The target is the PRC barrel domain of ribosome maturation factor RimM from Desulforamulus reducens.

Target sequence: EGNYYIFQIVGLKVVDENEQELGTVAQVLQTGANDVYVVKRSEGKDILIPAIKSVVKEINITEGKMKVELLEGL

Starting minibinder: SMSLEEKVKKIKEYIDNGDYESAKSLVKEVLGSEEVREFSEGLKKFFNKYMGDENKDKELIARVLRVLLYYLIAELEKRKAQQ

A model of the two together, with the target as the first chain:
């Protein structure tokens, strides 16, 4: 399940593996193969999330959540 | 010549050491190679959007390079699993 419309992804709350909030998806950058999710935080710089299985662990549209595992240096 | 795996390792080293110009050059070389052509086509557009000479924001450049690194690592892992 990796086929979502952009409107389904923008606005999702992004949490880490410990359910700690990282930010909210503000934009989806389409690359033709995999997307990049731009995650905005209340403070700090945007996080750029590559939409690959090693990083994006769960998308729950009903709960409005995206769970990610941030790899080293990401 | 260096293998894809060796290039990806070198890119990581350049980024970790803050040598973003060398990282940028090697990423461009990899994304332009025939070996990753079908995988990299959309990533070239992403690279070009952020790696142009106009962009002086080193923190943004480093973060975009890190994203590109992880796409390359994921592709390497796929290829190893198919062998």

Nothing here is measured: all structures and binding effects are computational predictions.

## Round 1

Binder E5 has no steady target contact, while F39 grazes target A33. How does E5K+F39E compare with the starting design, our first template?

Prediction: It probably underperforms, so the template stays. No reliable binding pose emerges. Glutamate may be costly to bury beside a nonpolar alanine, though either replacement could be responsible.

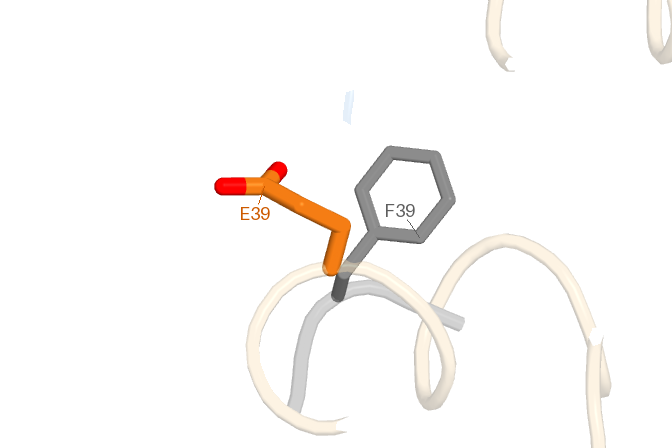
F39E, with no target residue near enough to draw; close-ups show old side chains in gray, new ones in orange and target residues in blue. Throughout, dashed lines are the polar contacts of just the one model drawn; some don't hold up in repeat predictions, and the text doesn't count them.

## Round 2

On binder helix 4, R63 rests against target K45 and hydrogen-bonds to target D46's backbone, while R66 touches target G73. Would you regret ordering R63L+R66E?

Prediction: Probably; modelled binding gets worse, and the binder's placement is uncertain. Leucine cannot keep that side-chain hydrogen bond, and glutamate may repel target E72.

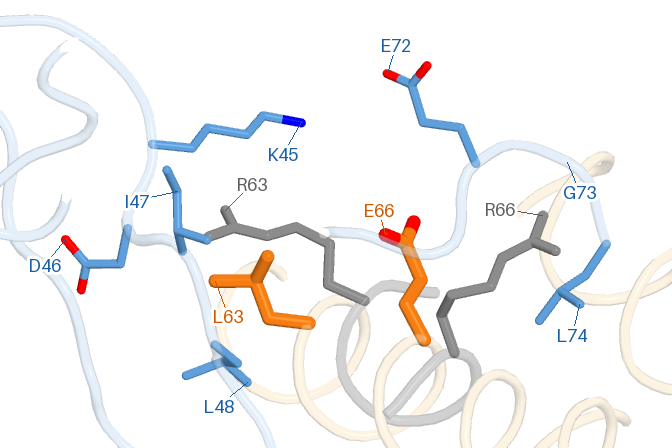
R63L+R66E near target K45, D46, E72 and G73.

## Round 3

Binder Y71 contacts target N34, V36, P50 and I52 and hydrogen-bonds to target D35's backbone. Binder loop residue E54 has no steady partner. What is E54D+Y71L likely to do to binding?

Prediction: Likely enhance it greatly, making this the template. Leucine keeps only target N34 and P50, but binder F39 settles against target A33, and binder R66 against target E72. A smaller nonpolar residue may seat the helices better, outweighing the lost hydrogen bond. Binder D54 remains without contacts, though it could contribute.

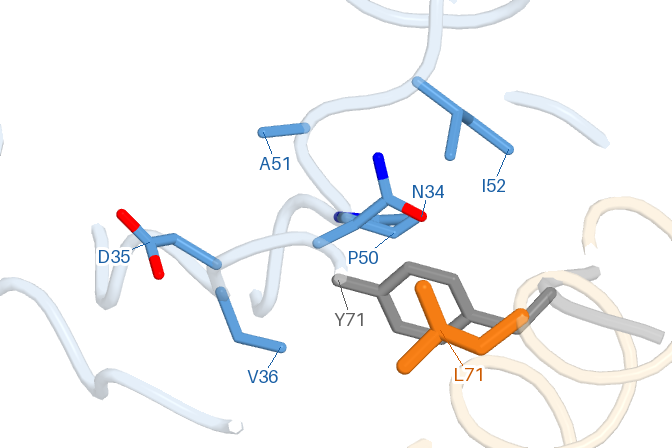
Y71L beside target N34, D35, V36, P50 and I52.

## Round 4

Binder G52 lies in a loop without steady target contacts, and L60, on helix 4, brushes target L48. How does G52P+L60E measure up to the template?

Prediction: It probably falls short. The glutamate reaches target K45, but binder G42 and R63 lose hydrogen bonds to the target backbone. Proline, still off the interface, may restrict the loop that positions the helices.

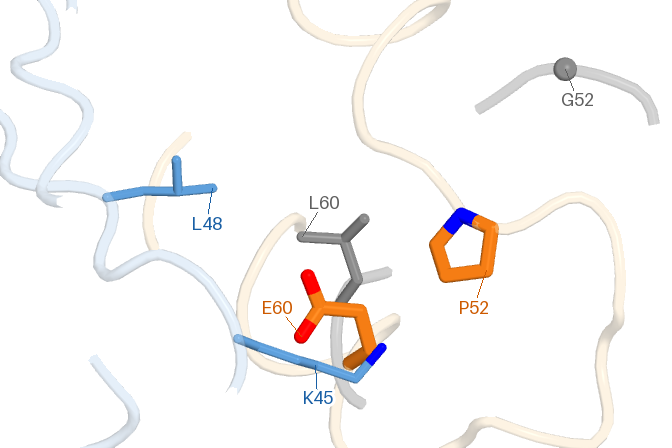
G52P+L60E with target K45 and L48.

## Round 5

Binder R66 lies against target E72 and G73, whereas binder K7 and E38 make no lasting contact. Is K7R+E38D+R66Y an order you would regret?

Prediction: Probably; computed binding weakens. Tyrosine hydrogen-bonds to target G73's backbone, but the binder shifts, and helix 3 loses its contact with target A33 and a hydrogen bond to target T31. Those losses may outweigh the gains along helix 4.

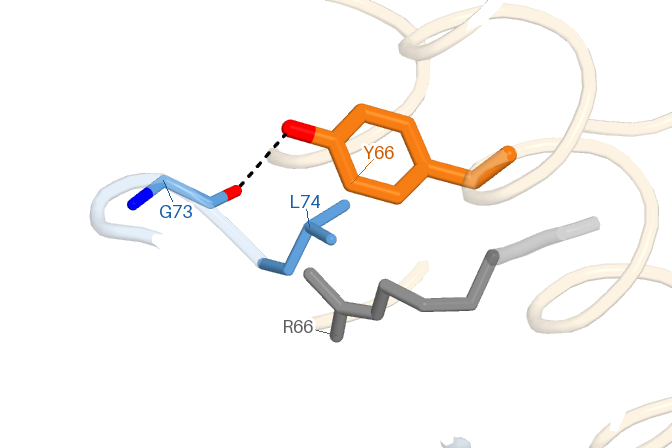
R66Y near target G73 and L74, with the old binder overlaid on the new pose.

## Round 6

Binder F39, on helix 3, touches target A33, while K9, on helix 1, has no steady partner. What should K9R+F39I do to binding?

Prediction: Likely enhance it, and both replacements enter the template. Isoleucine contacts target G32 as well as A33, although binder G42 loses its backbone bond to target T31. Binder R9 stays off the interface, so a plausible explanation is that a compact, branched side chain fits these small loop residues better.

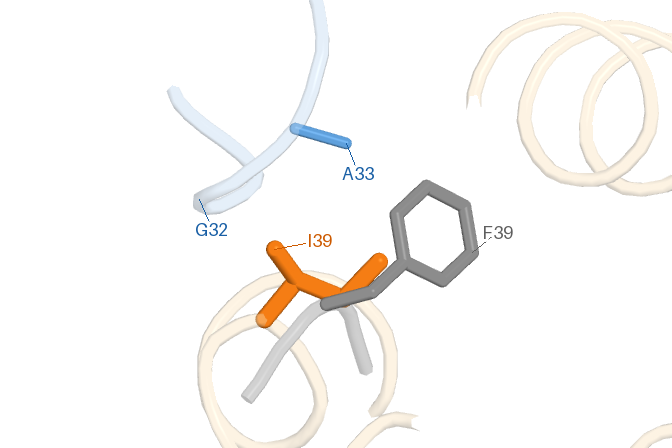
F39I beside target G32 and A33.

## Round 7

Binder I39 covers target G32 and A33, and binder L71 meets target N34 and P50. How does I39F+L71Y compare with the template?

Prediction: It probably does far worse, with no dependable pose. Restoring both aromatic rings undoes parts of rounds 3 and 6, supporting the idea that this surface prefers smaller nonpolar residues.

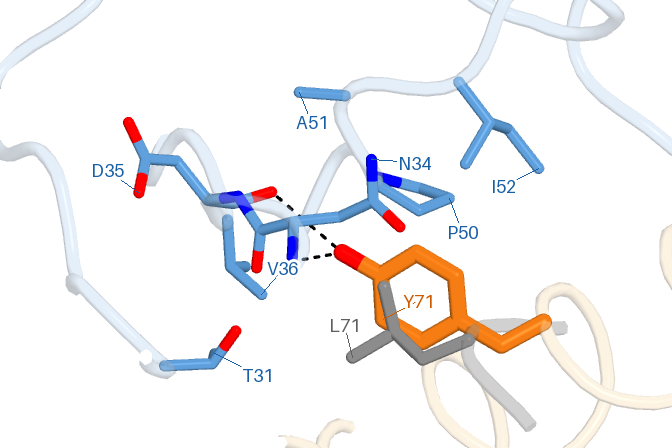
L71Y near target N34, D35, V36 and P50.

## Round 8

Binder I39 touches target G32 and A33, while binder R66 touches target E72 and G73. Would you regret ordering I39M+R66V?

Prediction: Not really; expected binding is about the same, and the template stays. Methionine keeps only target A33, while valine meets target G73 and L74. Either both replacements are tolerated or their effects cancel.

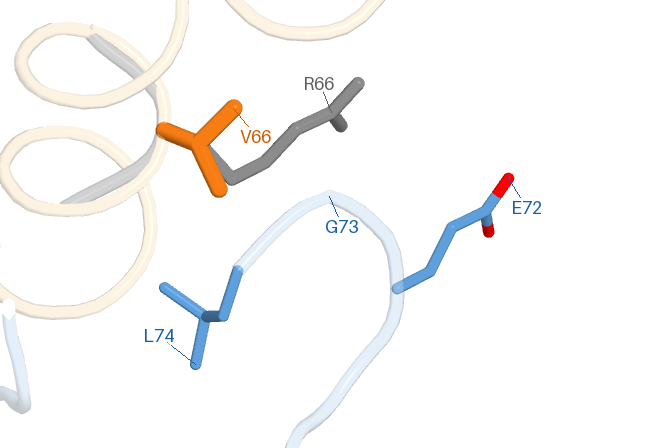
R66V beside target E72, G73 and L74.

## Round 9

On binder helix 3, G42 skims target Q30, T31 and G32, and F46 presses against target L29, T31 and V36. What is G42S+F46V likely to do to binding?

Prediction: Likely diminish it greatly. Valine scarcely reaches the target's hydrophobic strand surface. Serine touches target T31, but binder L43 loses its backbone bond there and I39 loses its contacts. The pair may leave a gap at the strands while crowding the neighboring loop.

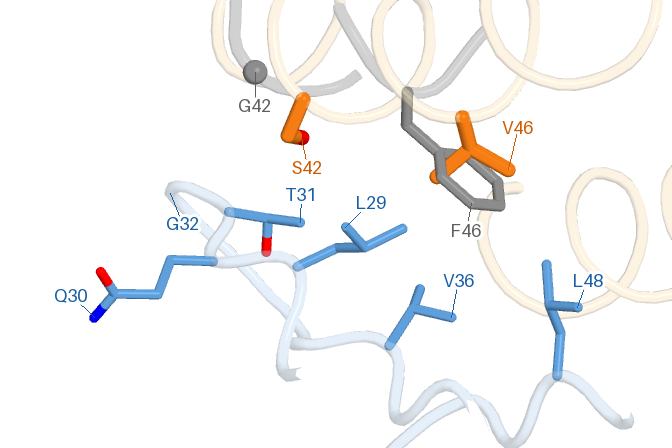
G42S+F46V near target L29, T31, G32 and V36.

## Round 10

Binder L43, on helix 3, rests on target T31, and their backbones share a hydrogen bond. Binder R66 contacts target E72 and G73. How does L43Q+R66K fare against the template?

Prediction: It probably underperforms by a wide margin. Glutamine touches target T31 without the backbone bond, binder F46 loses that same partner, and lysine keeps only target G73. A polar amide may disturb the close fit of helix 3.

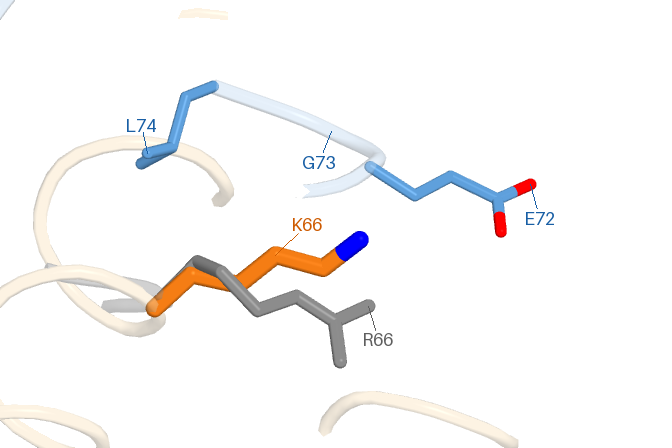
R66K beside target E72, G73 and L74.

## Round 11

Binder K49, on helix 3, leans on target L29, and binder R66 on target E72 and G73. Is K49D+R66Y an order you would regret?

Prediction: Perhaps; modelled binding is slightly worse. Tyrosine touches target L74 and bonds to target G73's backbone, but the pose moves and binder I39 disengages. Aspartate loses target L29, possibly because it lacks lysine's long hydrocarbon stem.

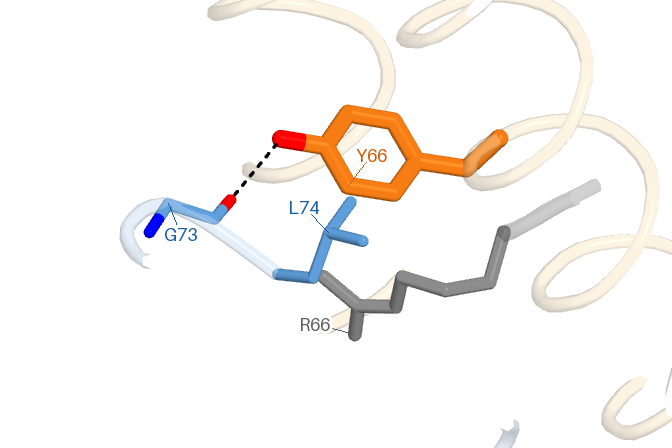
R66Y near target G73 and L74, with the old binder overlaid on the new pose.

## Round 12

On binder helix 4, A62 has no steady partner, while R66, one turn along, contacts target E72 and G73. What should A62R+R66Y do to binding?

Prediction: Likely enhance it, and this becomes the template. Tyrosine keeps both contacts, the new arginine grazes target G73, and binder K12 gains a salt bridge with target E72. A flat ring may suit the exposed backbone around glycine. Unlike in rounds 5 and 11, the pose holds, suggesting that R66Y's value depends on its accompanying replacements.

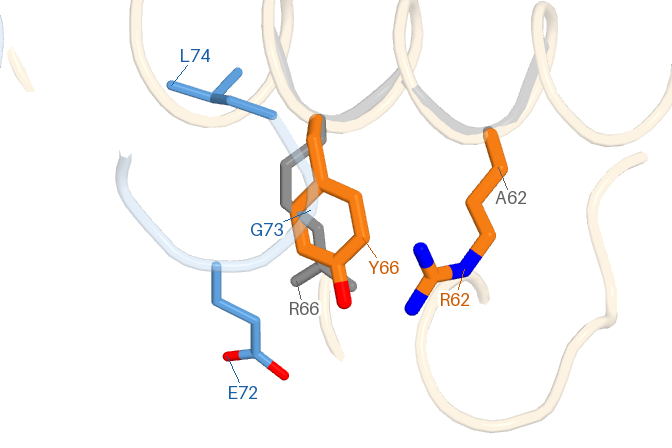
A62R+R66Y beside target E72, G73 and L74.

## Round 13

Binder S22, on helix 2, and E38 and S40, on helix 3, all lack steady target contacts. How does S22G+E38D+S40A compare with the template?

Prediction: It probably outperforms it, and all three carry forward. None engages the target, though binder Y66 gains a hydrogen bond to target E72 while binder L43 and R63 lose interactions. The contacts do not clearly explain the gain; alanine may help stabilize helix 3.

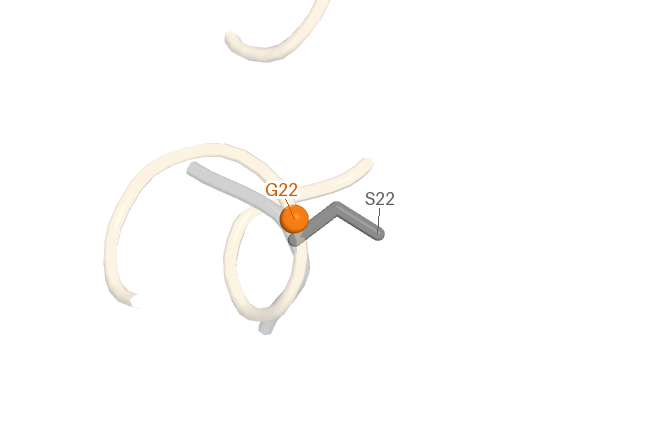
S22G, with no target residue near enough to draw.

## Round 14

Binder V64, on helix 4, brushes target L48. Binder Y66 lies against target E72 and G73, hydrogen-bonding to the former. Would you regret ordering V64L+Y66K?

Prediction: Probably; computed binding gets much worse. Leucine still only brushes target L48. Lysine bonds to target E72's backbone but leaves G73, and binder K12 loses its salt bridge. Lysine may cover this loop less well than tyrosine, or the larger leucine may disturb helix packing.

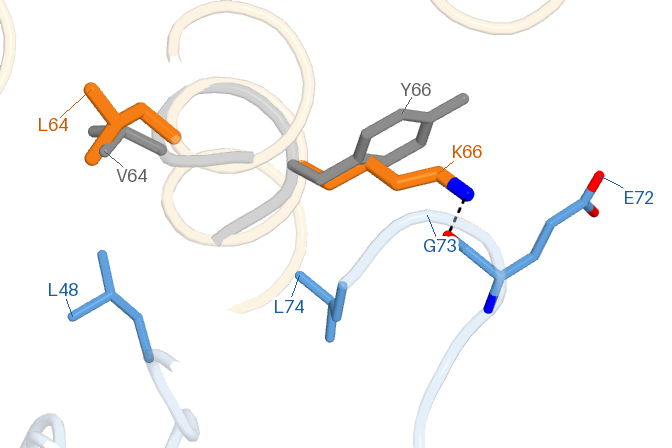
V64L+Y66K near target L48, E72 and G73.

## Round 15

Binder I39 covers target G32 and A33, and binder R63 now makes only glancing contacts. Binder Y70, on helix 4, touches target L71 and L74 and bonds to target E72's backbone. What is I39W+R63V+Y70R likely to do to binding?

Prediction: Likely diminish it sharply, leaving no trustworthy pose. Tryptophan may be too bulky, and arginine may poorly replace a ring lying against leucines. Their effects cannot be separated from valine's.

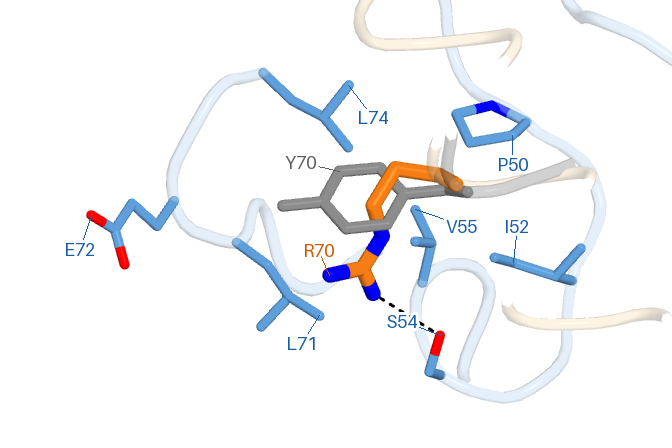
Y70R near target P50, L71, E72 and L74.

## Round 16

Binder F46 sits on target L29, T31 and V36, while binder R63 skims target K45, D46, G73 and L74. How does F46W+R63L measure up to the template?

Prediction: It probably falls far short. Tryptophan keeps the same partners and leucine meets target L48 and L74, yet binder K49, Y50 and D57 lose contacts. The larger ring may displace the end of helix 3, although R63L also appears in round 2's setback.

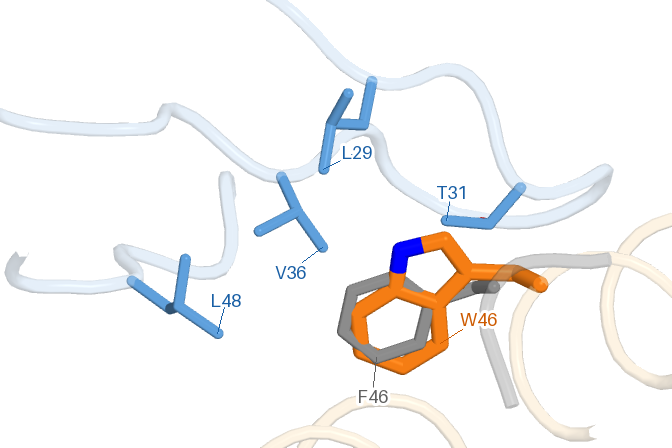
F46W beside target L29, T31, V36 and L48.

## Round 17

Binder G42 lightly touches target T31 and G32, and binder R63 remains loosely engaged. Is G42S+R63N an order you would regret?

Prediction: Probably; expected binding weakens. Asparagine bonds to the backbone of target G73 and L74, and serine meets target T31, but binder I39 and L43 lose target A33. As in round 9, even a small side chain at position 42 may hold the target loop away.

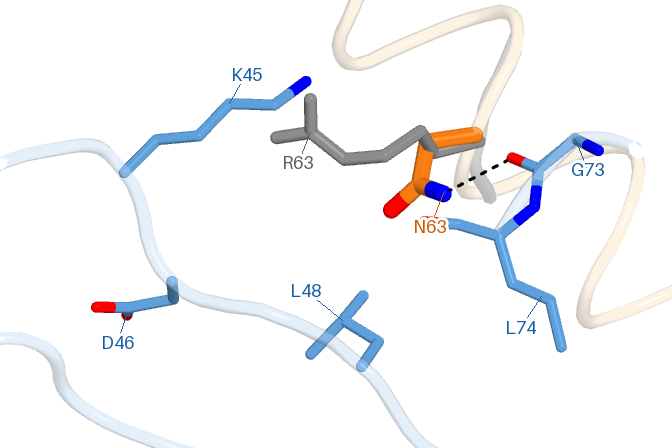
R63N near target K45, D46, G73 and L74.

## Round 18

Binder G42 borders target T31 and G32, binder K49 touches target L29, and binder L71 meets target N34, V36 and P50. What should G42D+K49D+L71Y do to binding?

Prediction: Likely diminish it greatly, with no convincing placement on the target. Charge at a tight spot, a shorter side chain at 49 and renewed bulk at 71 could each contribute.

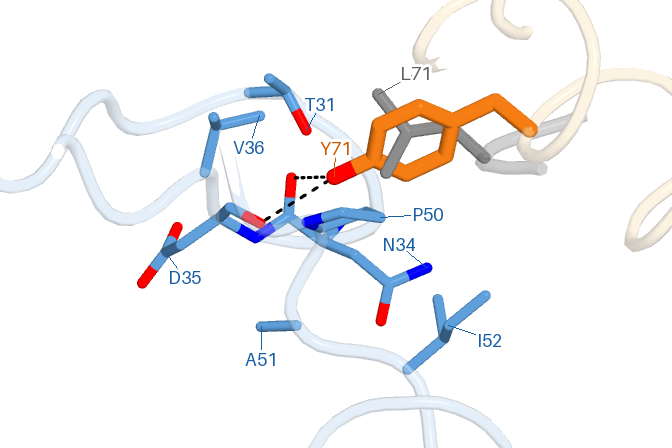
L71Y near target N34, D35, V36 and P50.

## Round 19

Binder I39 and G42 face the target loop from T31 to A33, while binder Y70 engages target L71, E72 and L74. How does I39E+G42D+Y70K compare with the template?

Prediction: It probably does far worse, and the pose is unresolved. All three replacements put charges at the interface, where shedding their surrounding water may be costly.

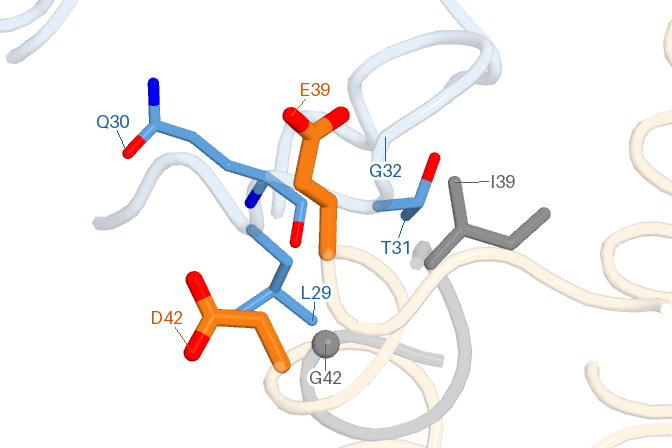
I39E+G42D near target L29, Q30, T31 and G32, with the old binder overlaid on the new pose.

## What the target wants

The best design is the template from round 13, predicted to bind far better than the start. It carries K9R+S22G+E38D+F39I+S40A+E54D+A62R+R66Y+Y71L.

Final sequence: SMSLEEKVRKIKEYIDNGDYEGAKSLVKEVLGSEEVRDIAEGLKKFFNKYMGDDNKDKELIRRVLYVLLYLLIAELEKRKAQQ

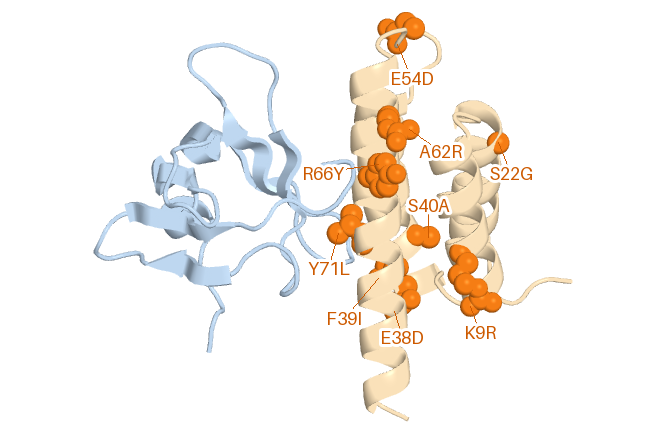
The final complex, with the target in pale blue, the binder in pale orange and side chains that differ from the start as orange spheres.

The predictions favor a largely nonpolar face on binder helices 3 and 4, with closely fitted side chains. Because replacements come in groups, each preference is an inference.

Against the target loop from T31 to A33, the binder does best with an aliphatic residue such as isoleucine at 39, glycine at 42 and leucine at 43. Binder F46, K49, Y50 and V67 cover the hydrophobic strand surface of target L29, V36, L48 and P50, with leucine favored over tyrosine at binder position 71. Binder Y66 and Y70 bring rings and hydrogen bonds to the target loop from L71 to L74, though position 66 depends on context. At the edges, binder K12 and D57 form salt bridges with target E72 and K45, respectively.

The predictions argue against charge at binder positions 39, 42 and 70, bulky rings at 39 and 71, a polar residue at 43, and resizing G42 or F46. Above all, they discourage gaining contacts elsewhere at the cost of helix 3's fit against the target.